Interviewer: The target is an Ig-like domain-containing protein from Gammaproteobacteria.

Target sequence: MNNHATRYGLWVLALSALSQPAQASTWQICRMDVRITEVVKRPYPQLQAQILKITPASATVECPEVGTTLTFTPETTDYQAPLPRRQWPGKGQSVRVDYRYLDGICKGDGNDYACRIKHYPLVDR

Starting nanobody, numbered sequentially: QVQLVETGGGLVQPGGSLRLSCTASGFTFSAKTTTWYRQAPGKQRELVAVIYFKGGSTNYTDSVRGRFTISRDNTKNMVYLQMNSLKPEDTAVYYCNVRFSDSWGQGTQVTVSS

Predicted starting complex, target first:
């Protein structure tokens, strides 16, 4: 921290703390309360649900709109595996999904592509 | 249903400029991250430029940085792509889309040829 002319609180606590890791993007997390409307079987099993409530993890997180349809394969809370089919919620049930995504620009074969990593863990309410 | 319409394409010589416009029905752009893409014949669709919801920060693919500018006019509910210093490799169909939408417009053709 340089001490010249630093009347502002910047200097004091900050410079070693201001150096954030080179990580420019972080998980965008939308906590969603959804109601299951259908189990879709083709082309492979997925849940279809209506979004009832959305809580973004912060003011800068963009989320889908309430009332829209979500189609997804539910995952374990740690989003490491698909939830086994016998544990899937049924039609009419309400569950909480911590939708998390990273959108970015990926490079492959010399071109830039839009890419998204996304997960749909079911979480306790 | 969301519908997106791209306009402003055309034939232009290298070094020229074009401004593309993206209009939408069924929503407003002020609350949505919007991305311009392009697709040349025989290639996959690639990202060109993005303007984020809130604050309007932007990002670009390296091949257009400094030549293209994405912007949003909330009063007209439009998103633009200003393309300057056009090169033949910019020849493609250009599309806009918004985050979380699966709907695509027909695109607008940009051809850069001497």
């Amino acid at each position: 921290m340089n001490n010249h002319a630093t009347r502002y609180g910047l200097w004091v606590l900050a410079l070693s703390a201001l150096s954030q890791p080179a990580q420019a993007s972080t998980w965008q997390i939308c906590r969603m309360d959804v109601r299951i409307t259908e189990v879709v079987k083709r082309p492979y099993p997925q849940l279809q649900a209506q979004i009832l409530k959305i809580t973004p993890a912060s003011a800068t997180v963009e989320c889908p709109e309430v009332g829209t349809t979500l189609t997804f394969t539910p995952e374990t809370t740690d989003y490491q595996a698909p939830l086994p089919r016998r544990q899937w919620p049924g039609k009419g049930q309400s569950v909480r999904v911590d939708y998390r995504y990273l959108d970015g620009i990926c490079k492959g074969d010399g071109n830039d592509y839009a890419c998204r990593i996304k997960h749909y863990p079911l979480v306790d309410r | 249903q969301v519908q997106l319409v791209e306009t402003g394409g055309g034939l232009v010589q290298p070094g020229g400029s074009l401004r593309l416009s993206c209009t939408a029905s069924g929503f407003t752009f002020s609350a949505k991250t919007t991305t311009w893409y392009r697709q040349a014949p025989g290639k996959q669709r690639e990202l060109v430029a993005v303007i984020y919801f809130k604050g309007g920060s932007t990002n670009y693919t390296d091949s257009v940085r400094g030549r293209f500018t994405i912007s949003r006019d909330n009063t007209k509910n439009m998103v633009y792509l200003q393309m300057n210093s056009l090169k033949p490799e910019d020849t493609a169909v250009y599309y806009c889309n918004v985050r979380f939408s699966d709907s695509w417009g027909q695109g607008t053709q940009v051809t850069v040829s001497s």

All structures and changes in binding here are computed, not measured.

What does the nanobody mutant Ala31His + Thr33Gln + Lys54Arg do? Ala31 grazes the target's Glu62, Thr33 hydrogen-bonds to that glutamate, and Lys54 to the target's Ala59 backbone.

Designer: It is predicted to impair binding severely, and no reliable pose emerges. Longer side chains may disrupt those hydrogen bonds. The starting design remains the reference.

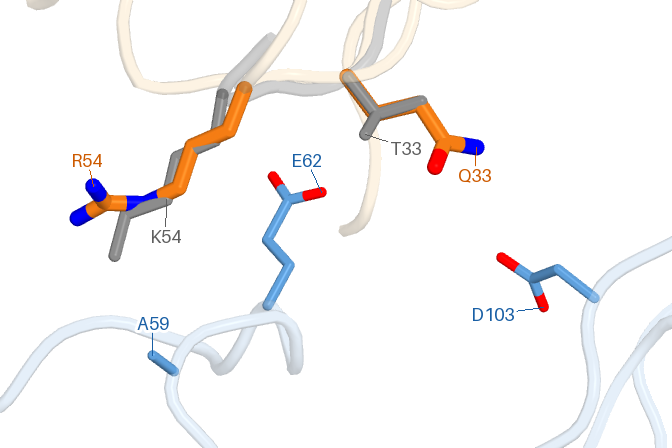
Thr33Gln and Lys54Arg near target Ala59 and Glu62, with old side chains gray, new ones orange and target residues blue. Dashes in these pictures mark polar contacts in a single prediction; the description keeps to bonds found in a majority of the models.

Interviewer: And Ala31Ser + Phe53Gly + Asn59Trp? Beyond Ala31's light contact, Phe53 rests on target Thr60, Val61 and Glu62, while Asn59 brushes target Ile105.

Designer: Predicted binding is essentially unchanged, so the reference stays. Ser31 and Gly53 only skim target Glu62, but Trp59 lies against target Ile105 and Asp112. The binder's Leu47 and Lys54 also gain packing, on target Asp112 and Thr60 respectively. These gains may offset the missing phenyl ring.

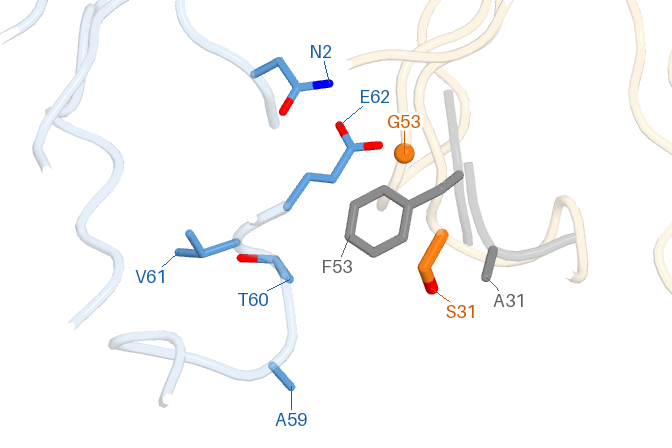
Phe53Gly and Ala31Ser beside target Thr60, Val61 and Glu62.

Interviewer: Ala31Arg + Arg99His + Phe100Trp reaches into CDR3. Arg99 forms salt bridges with target Glu62 and Asp103 and hydrogen-bonds to target Tyr101. Phe100 nestles among the target's Glu62, Cys63, Pro64, Tyr99, Tyr101 and Arg116.

Designer: This is predicted to destabilize the complex greatly, leaving its arrangement uncertain. Histidine is shorter than arginine and mostly neutral, so it probably cannot bridge both acids. Tryptophan may also crowd the phenylalanine's site.

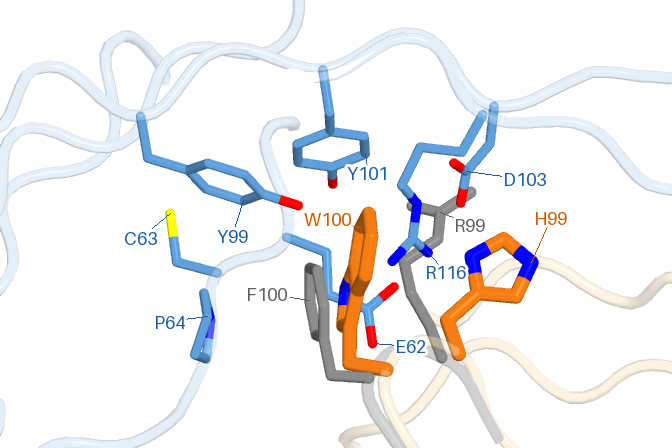
Phe100Trp and Arg99His with target Glu62, Tyr101, Asp103 and Arg116.

Interviewer: What about Ala31Asn + Thr33Arg + Phe100Asp, changing three residues that touch target Glu62?

Designer: Binding is predicted to be badly impaired, with no dependable pose. Aspartate would put a negative charge beside that glutamate and remove the ring from the target's proline and tyrosines. Arginine's favorable charge may not replace threonine's close fit.

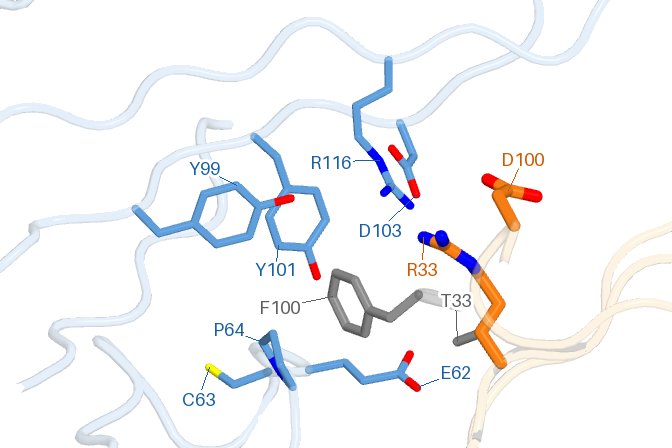
Phe100Asp and Thr33Arg near target Glu62, Pro64, Tyr99 and Tyr101.

Interviewer: Ala31Asn + Phe53Ser alters the light contact with target Glu62 and the ring over target Thr60 to Glu62.

Designer: The pair is predicted to destabilize the complex sharply, and its placement is unresolved. Glycine was tolerated at 53, so losing the ring is an incomplete explanation. That earlier mutant had Trp59, which may have compensated, or Asn31 may do harm here.

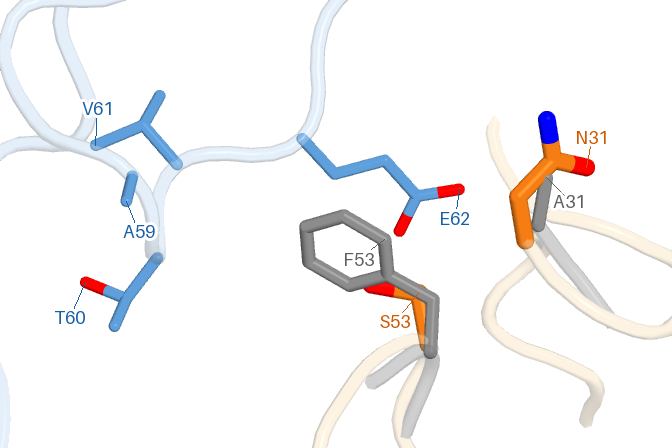
Phe53Ser and Ala31Asn beside target Thr60, Val61 and Glu62.

Interviewer: How does Phe53Trp + Arg99Tyr + Phe100Tyr fare? It changes both packing rings and the arginine between target Glu62 and Asp103.

Designer: It is predicted to impair binding heavily and yields no trustworthy structure. Tyrosine at 99 cannot form salt bridges, and the larger aromatics at 53 and 100 may fit poorly.

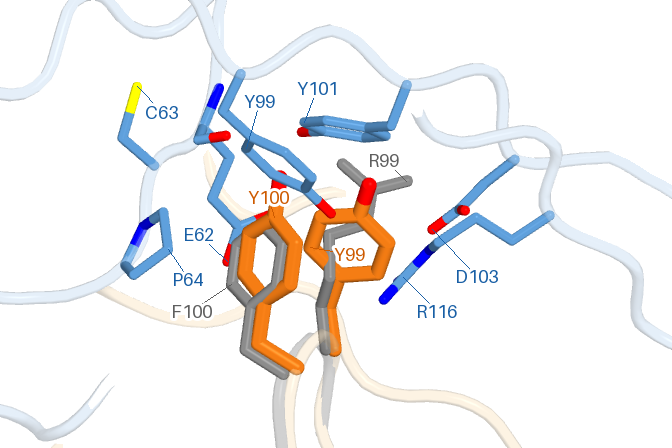
Phe100Tyr and Arg99Tyr with target Glu62, Tyr101 and Asp103.

Interviewer: In Ala31Pro + Phe53Val + Lys54Tyr, all three original residues touch the target loop from Ala59 to Glu62.

Designer: Strong destabilization is predicted, without a clear binding mode. Proline could distort CDR1, while tyrosine may lose lysine's hydrogen bond to the target backbone.

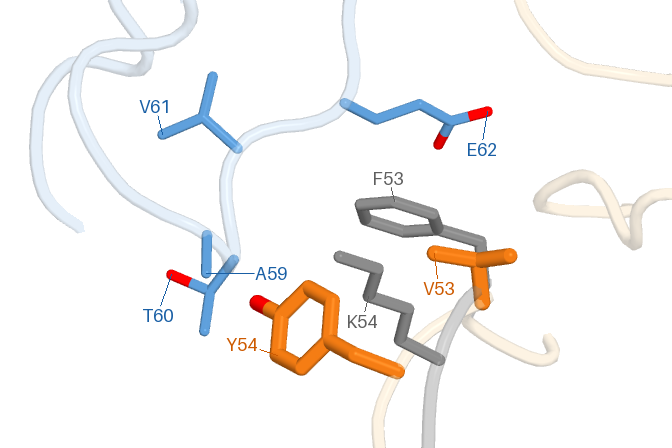
Phe53Val and Lys54Tyr along target Ala59 to Glu62.

Interviewer: Thr33Ser + Phe53Met replaces a hydrogen-bonding residue and a packing residue, both at target Glu62.

Designer: Although chemically mild, it is predicted to impair binding greatly, with no settled pose. Serine keeps the hydroxyl, but threonine's methyl may help orient it. Flexible methionine could also contribute to the loss.

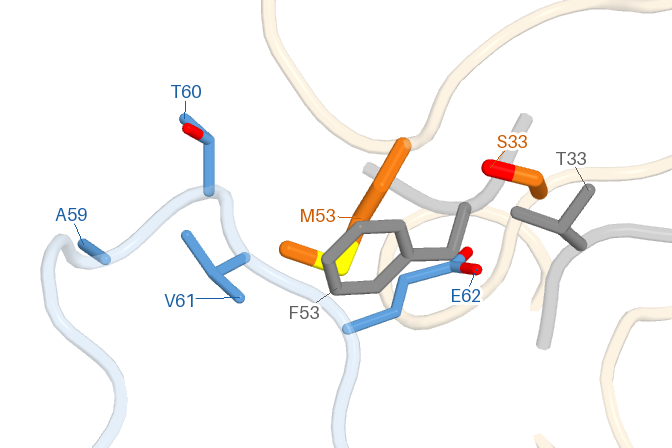
Phe53Met and Thr33Ser near target Thr60, Val61 and Glu62.

Interviewer: What happens with Ala31Glu + Lys32Arg + Asp102Asn? Ala31 skims target Glu62, Lys32 pairs with target Glu65, and Asp102 has no lasting contact.

Designer: This mutant is predicted to stabilize the complex and becomes the reference. Arg32 forms salt bridges with both target Glu62 and Glu65, while Glu31 remains marginal and Asn102 makes no steady contact. The binder's Arg99 loses its hydrogen bond to target Tyr101. Arginine's broad charged group spanning two acids plausibly explains the gain, though no edit is isolated.

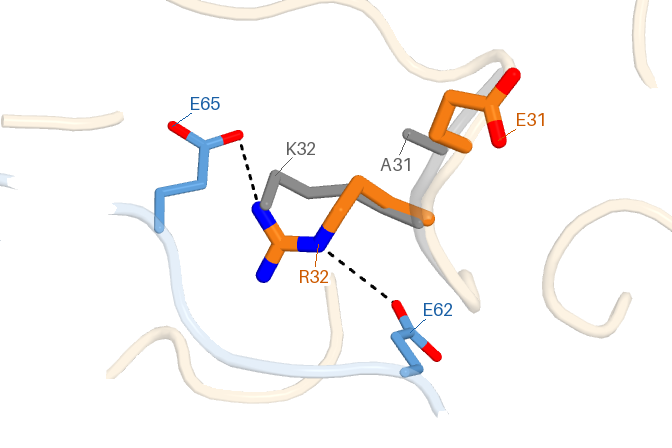
Lys32Arg and Ala31Glu with target Glu62 and Glu65.

Interviewer: From that reference, what does Phe27Arg + Arg99Ala + Phe100Met do? Phe27 brushes target Glu65, Arg99 bridges target Glu62 and Asp103, and Phe100 contacts the patch around target Pro64.

Designer: It is predicted to destabilize the complex severely, and the binder shifts. Arg27 finds no steady partner, Ala99 only grazes target Glu62, and Met100 keeps only target Arg116. The binder's Tyr37 gains contacts with target Tyr113 and Ala114, apparently too little to replace the salt bridges and aromatic packing.

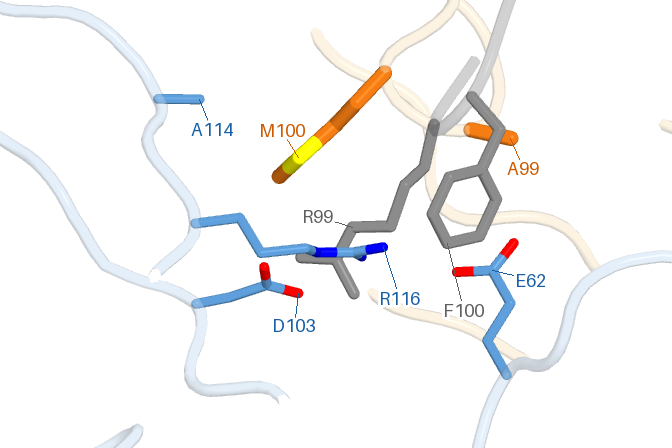
Phe100Met and Arg99Ala near target Glu62, Asp103 and Arg116.

Interviewer: Arg32Leu + Phe53Pro + Phe100Pro changes the bridge to target Glu62 and Glu65, plus both rings touching that loop.

Designer: Predicted binding is greatly impaired, and no convincing pose forms. Leucine cannot pair with acids, and prolines may bend CDR2 and CDR3.

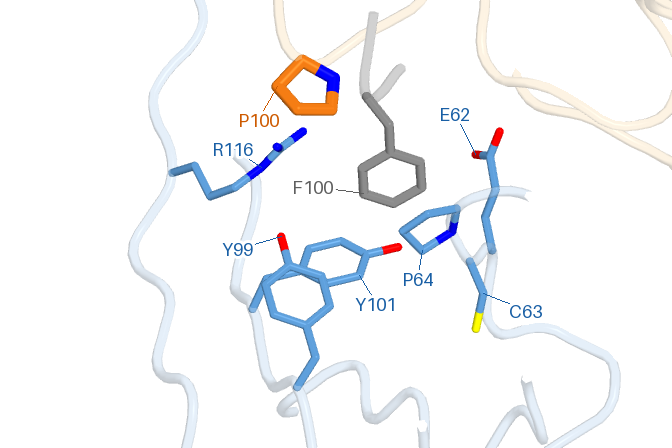
Phe100Pro amid target Pro64, Tyr99 and Tyr101.

Interviewer: And Phe53Leu + Ser57Asp? Phe53 covers target Thr60 to Glu62, and Ser57 lightly meets target Pro21.

Designer: The complex is predicted to be strongly destabilized, its geometry uncertain. Leucine may fit less well than a flat ring, or the added negative charge may be unfavorable. The known contacts don't settle it.

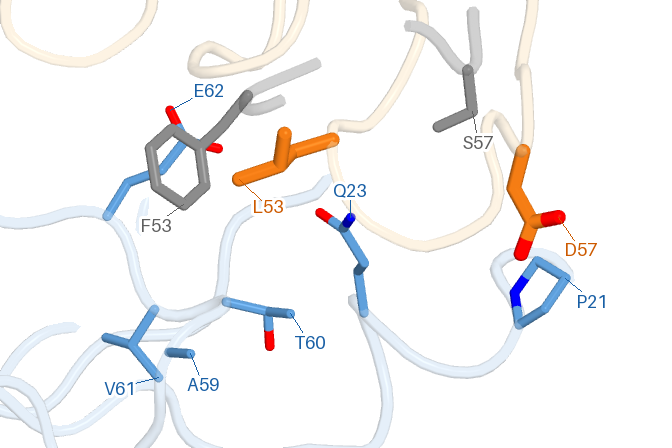
Phe53Leu and Ser57Asp near target Pro21, Thr60 and Val61.

Interviewer: Thr33Asn + Phe53Trp + Phe100Tyr edits a hydrogen-bond partner of target Glu62 and both rings packed against it.

Designer: It is predicted to impair binding drastically, with no reliable placement. Arg99 is intact this time, so keeping it isn't enough. Asn33 or the enlarged rings may disturb the fit around that glutamate.

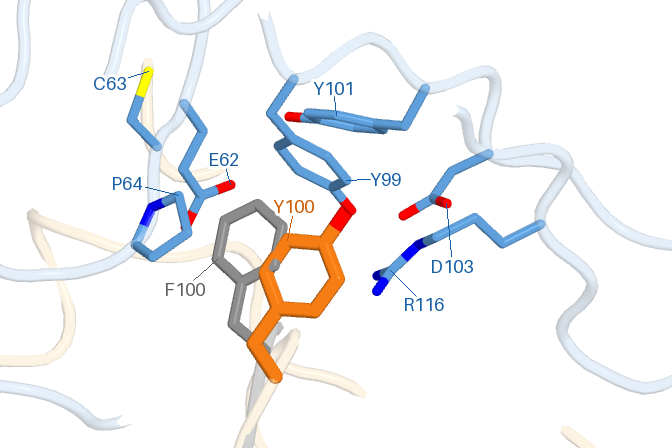
Phe100Tyr with target Glu62, Pro64, Tyr99 and Tyr101.

Interviewer: What of Glu31Tyr + Thr58Ser + Phe100Val? Glu31 grazes target Glu62, Thr58 has no steady partner, and Phe100 lies against the target's proline and tyrosines.

Designer: Marked destabilization is predicted, and the pose is undetermined. With the other positions so peripheral, I suspect valine, which is probably too short to span phenylalanine's site.

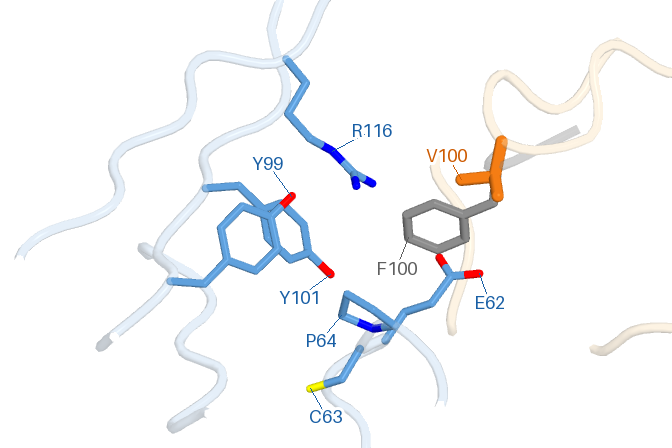
Phe100Val among target Pro64, Tyr99, Tyr101 and Arg116.

Interviewer: Lys54Arg + Phe100Thr changes that same ring and the lysine bonded to the target's Ala59 backbone.

Designer: Together they are predicted to impair binding severely, giving no credible pose. Arginine preserves the charge, so small, polar threonine is the likelier cause, although an earlier mutant containing Lys54Arg also fared poorly.

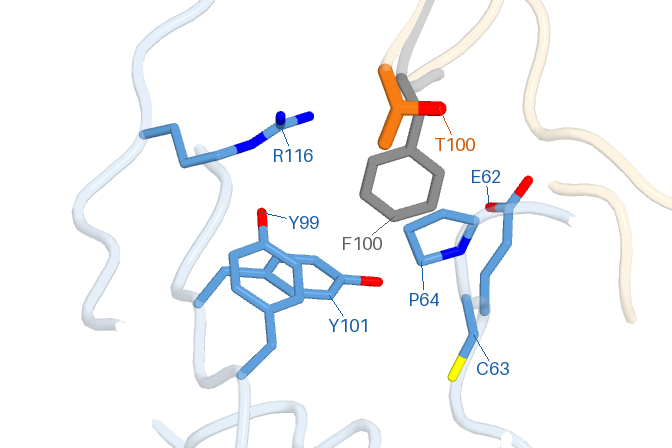
Phe100Thr near target Pro64, Tyr99 and Tyr101.

Interviewer: And Thr33Pro + Arg99Gly? Thr33 hydrogen-bonds to target Glu62, while Arg99 pairs with it and target Asp103.

Designer: This is predicted to destabilize the complex greatly, with no well-defined arrangement. Proline has neither a backbone NH nor a hydroxyl, and glycine has no side chain, so the glutamate probably loses two partners.

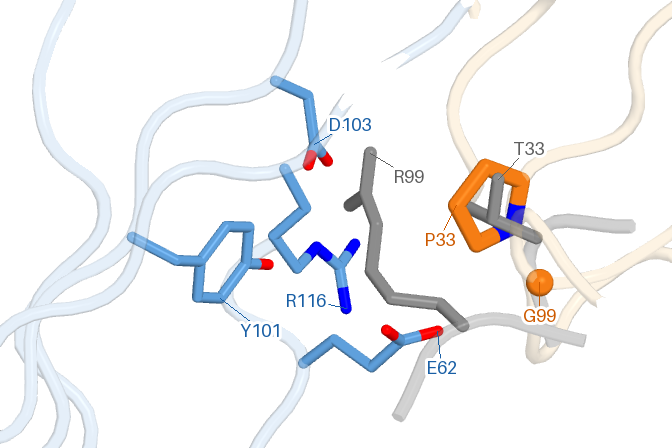
Arg99Gly and Thr33Pro with target Glu62 and Asp103.

Interviewer: How about Phe27Asn + Asn59Trp? Phe27 brushes target Glu65, and Asn59 now rests on target Ile105.

Designer: The pair is predicted to improve binding and becomes the reference. Asn27 stays peripheral, while Trp59 covers target Ile105 and Asp112. Binder Thr61 loses packing on target Asp112, and Arg99 on target Tyr101. The broad indole probably buries more surface, consistent with its possible compensation for Phe53Gly, though Asn27 may contribute.

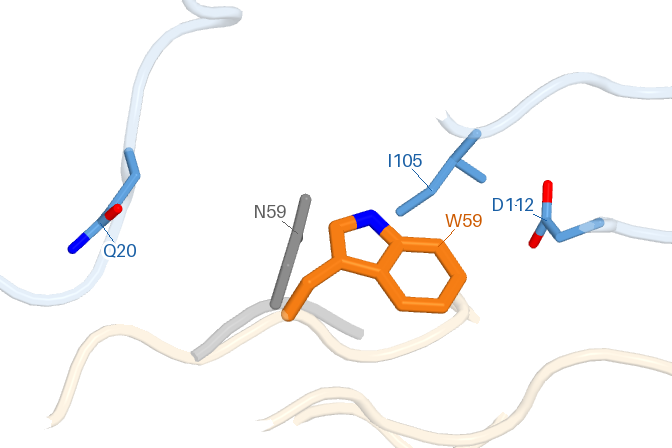
Asn59Trp beside target Gln20, Ile105 and Asp112.

Interviewer: What does Asn27Ser + Thr33Asn + Arg99Gly do to this reference? Asn27 skims target Glu65, Thr33 bonds to target Glu62, and Arg99 bridges target Glu62 and Asp103.

Designer: It is predicted to impair binding sharply, leaving no dependable pose. Even with Trp59 present, the polar network around that glutamate seems necessary.

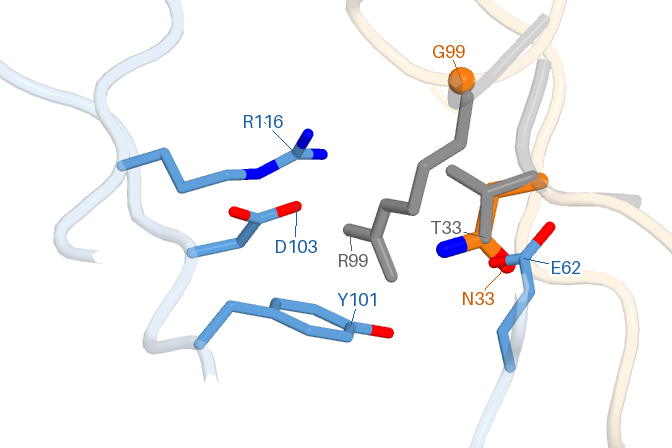
Arg99Gly and Thr33Asn near target Glu62 and Asp103.

Interviewer: Which design is best overall?

Designer: The one carrying Phe27Asn + Ala31Glu + Lys32Arg + Asn59Trp + Asp102Asn. It is predicted to bind far better than the start, with moderate confidence in the interface.

Its sequence: QVQLVETGGGLVQPGGSLRLSCTASGNTFSERTTTWYRQAPGKQRELVAVIYFKGGSTWYTDSVRGRFTISRDNTKNMVYLQMNSLKPEDTAVYYCNVRFSNSWGQGTQVTVSS

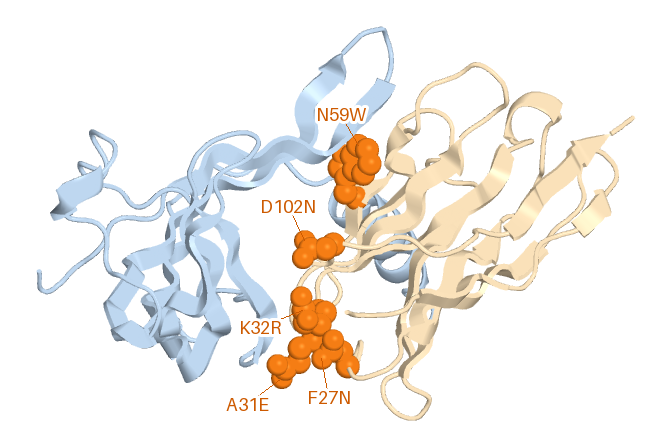
The final complex, with target pale blue, binder pale orange and changed side chains as orange spheres.

Interviewer: What does this target want from a binder?

Designer: The predictions favor surrounding its Glu62 with positive charges and hydrogen-bond donors. Binder Arg32 links it to target Glu65, Arg99 links it to target Asp103, and Thr33 adds hydrogen bonds. They also favor phenylalanine at binder position 100, against target Pro64, Tyr99 and Tyr101, with Phe53 and Lys54 along the target's Ala59 to Glu62.

On the target's strands, a large aromatic at binder position 59 appears to suit Ile105 and Asp112. Framework Leu47 packs alongside, and both its backbone and binder Thr61 hydrogen-bond to target Asp112.

The predictions argue against replacing binder Thr33, Lys54, Arg99 or Phe100, even conservatively, and losing Phe53 is tolerated only in a mutant that includes Trp59. Since edits always came in groups, these individual preferences remain inferences.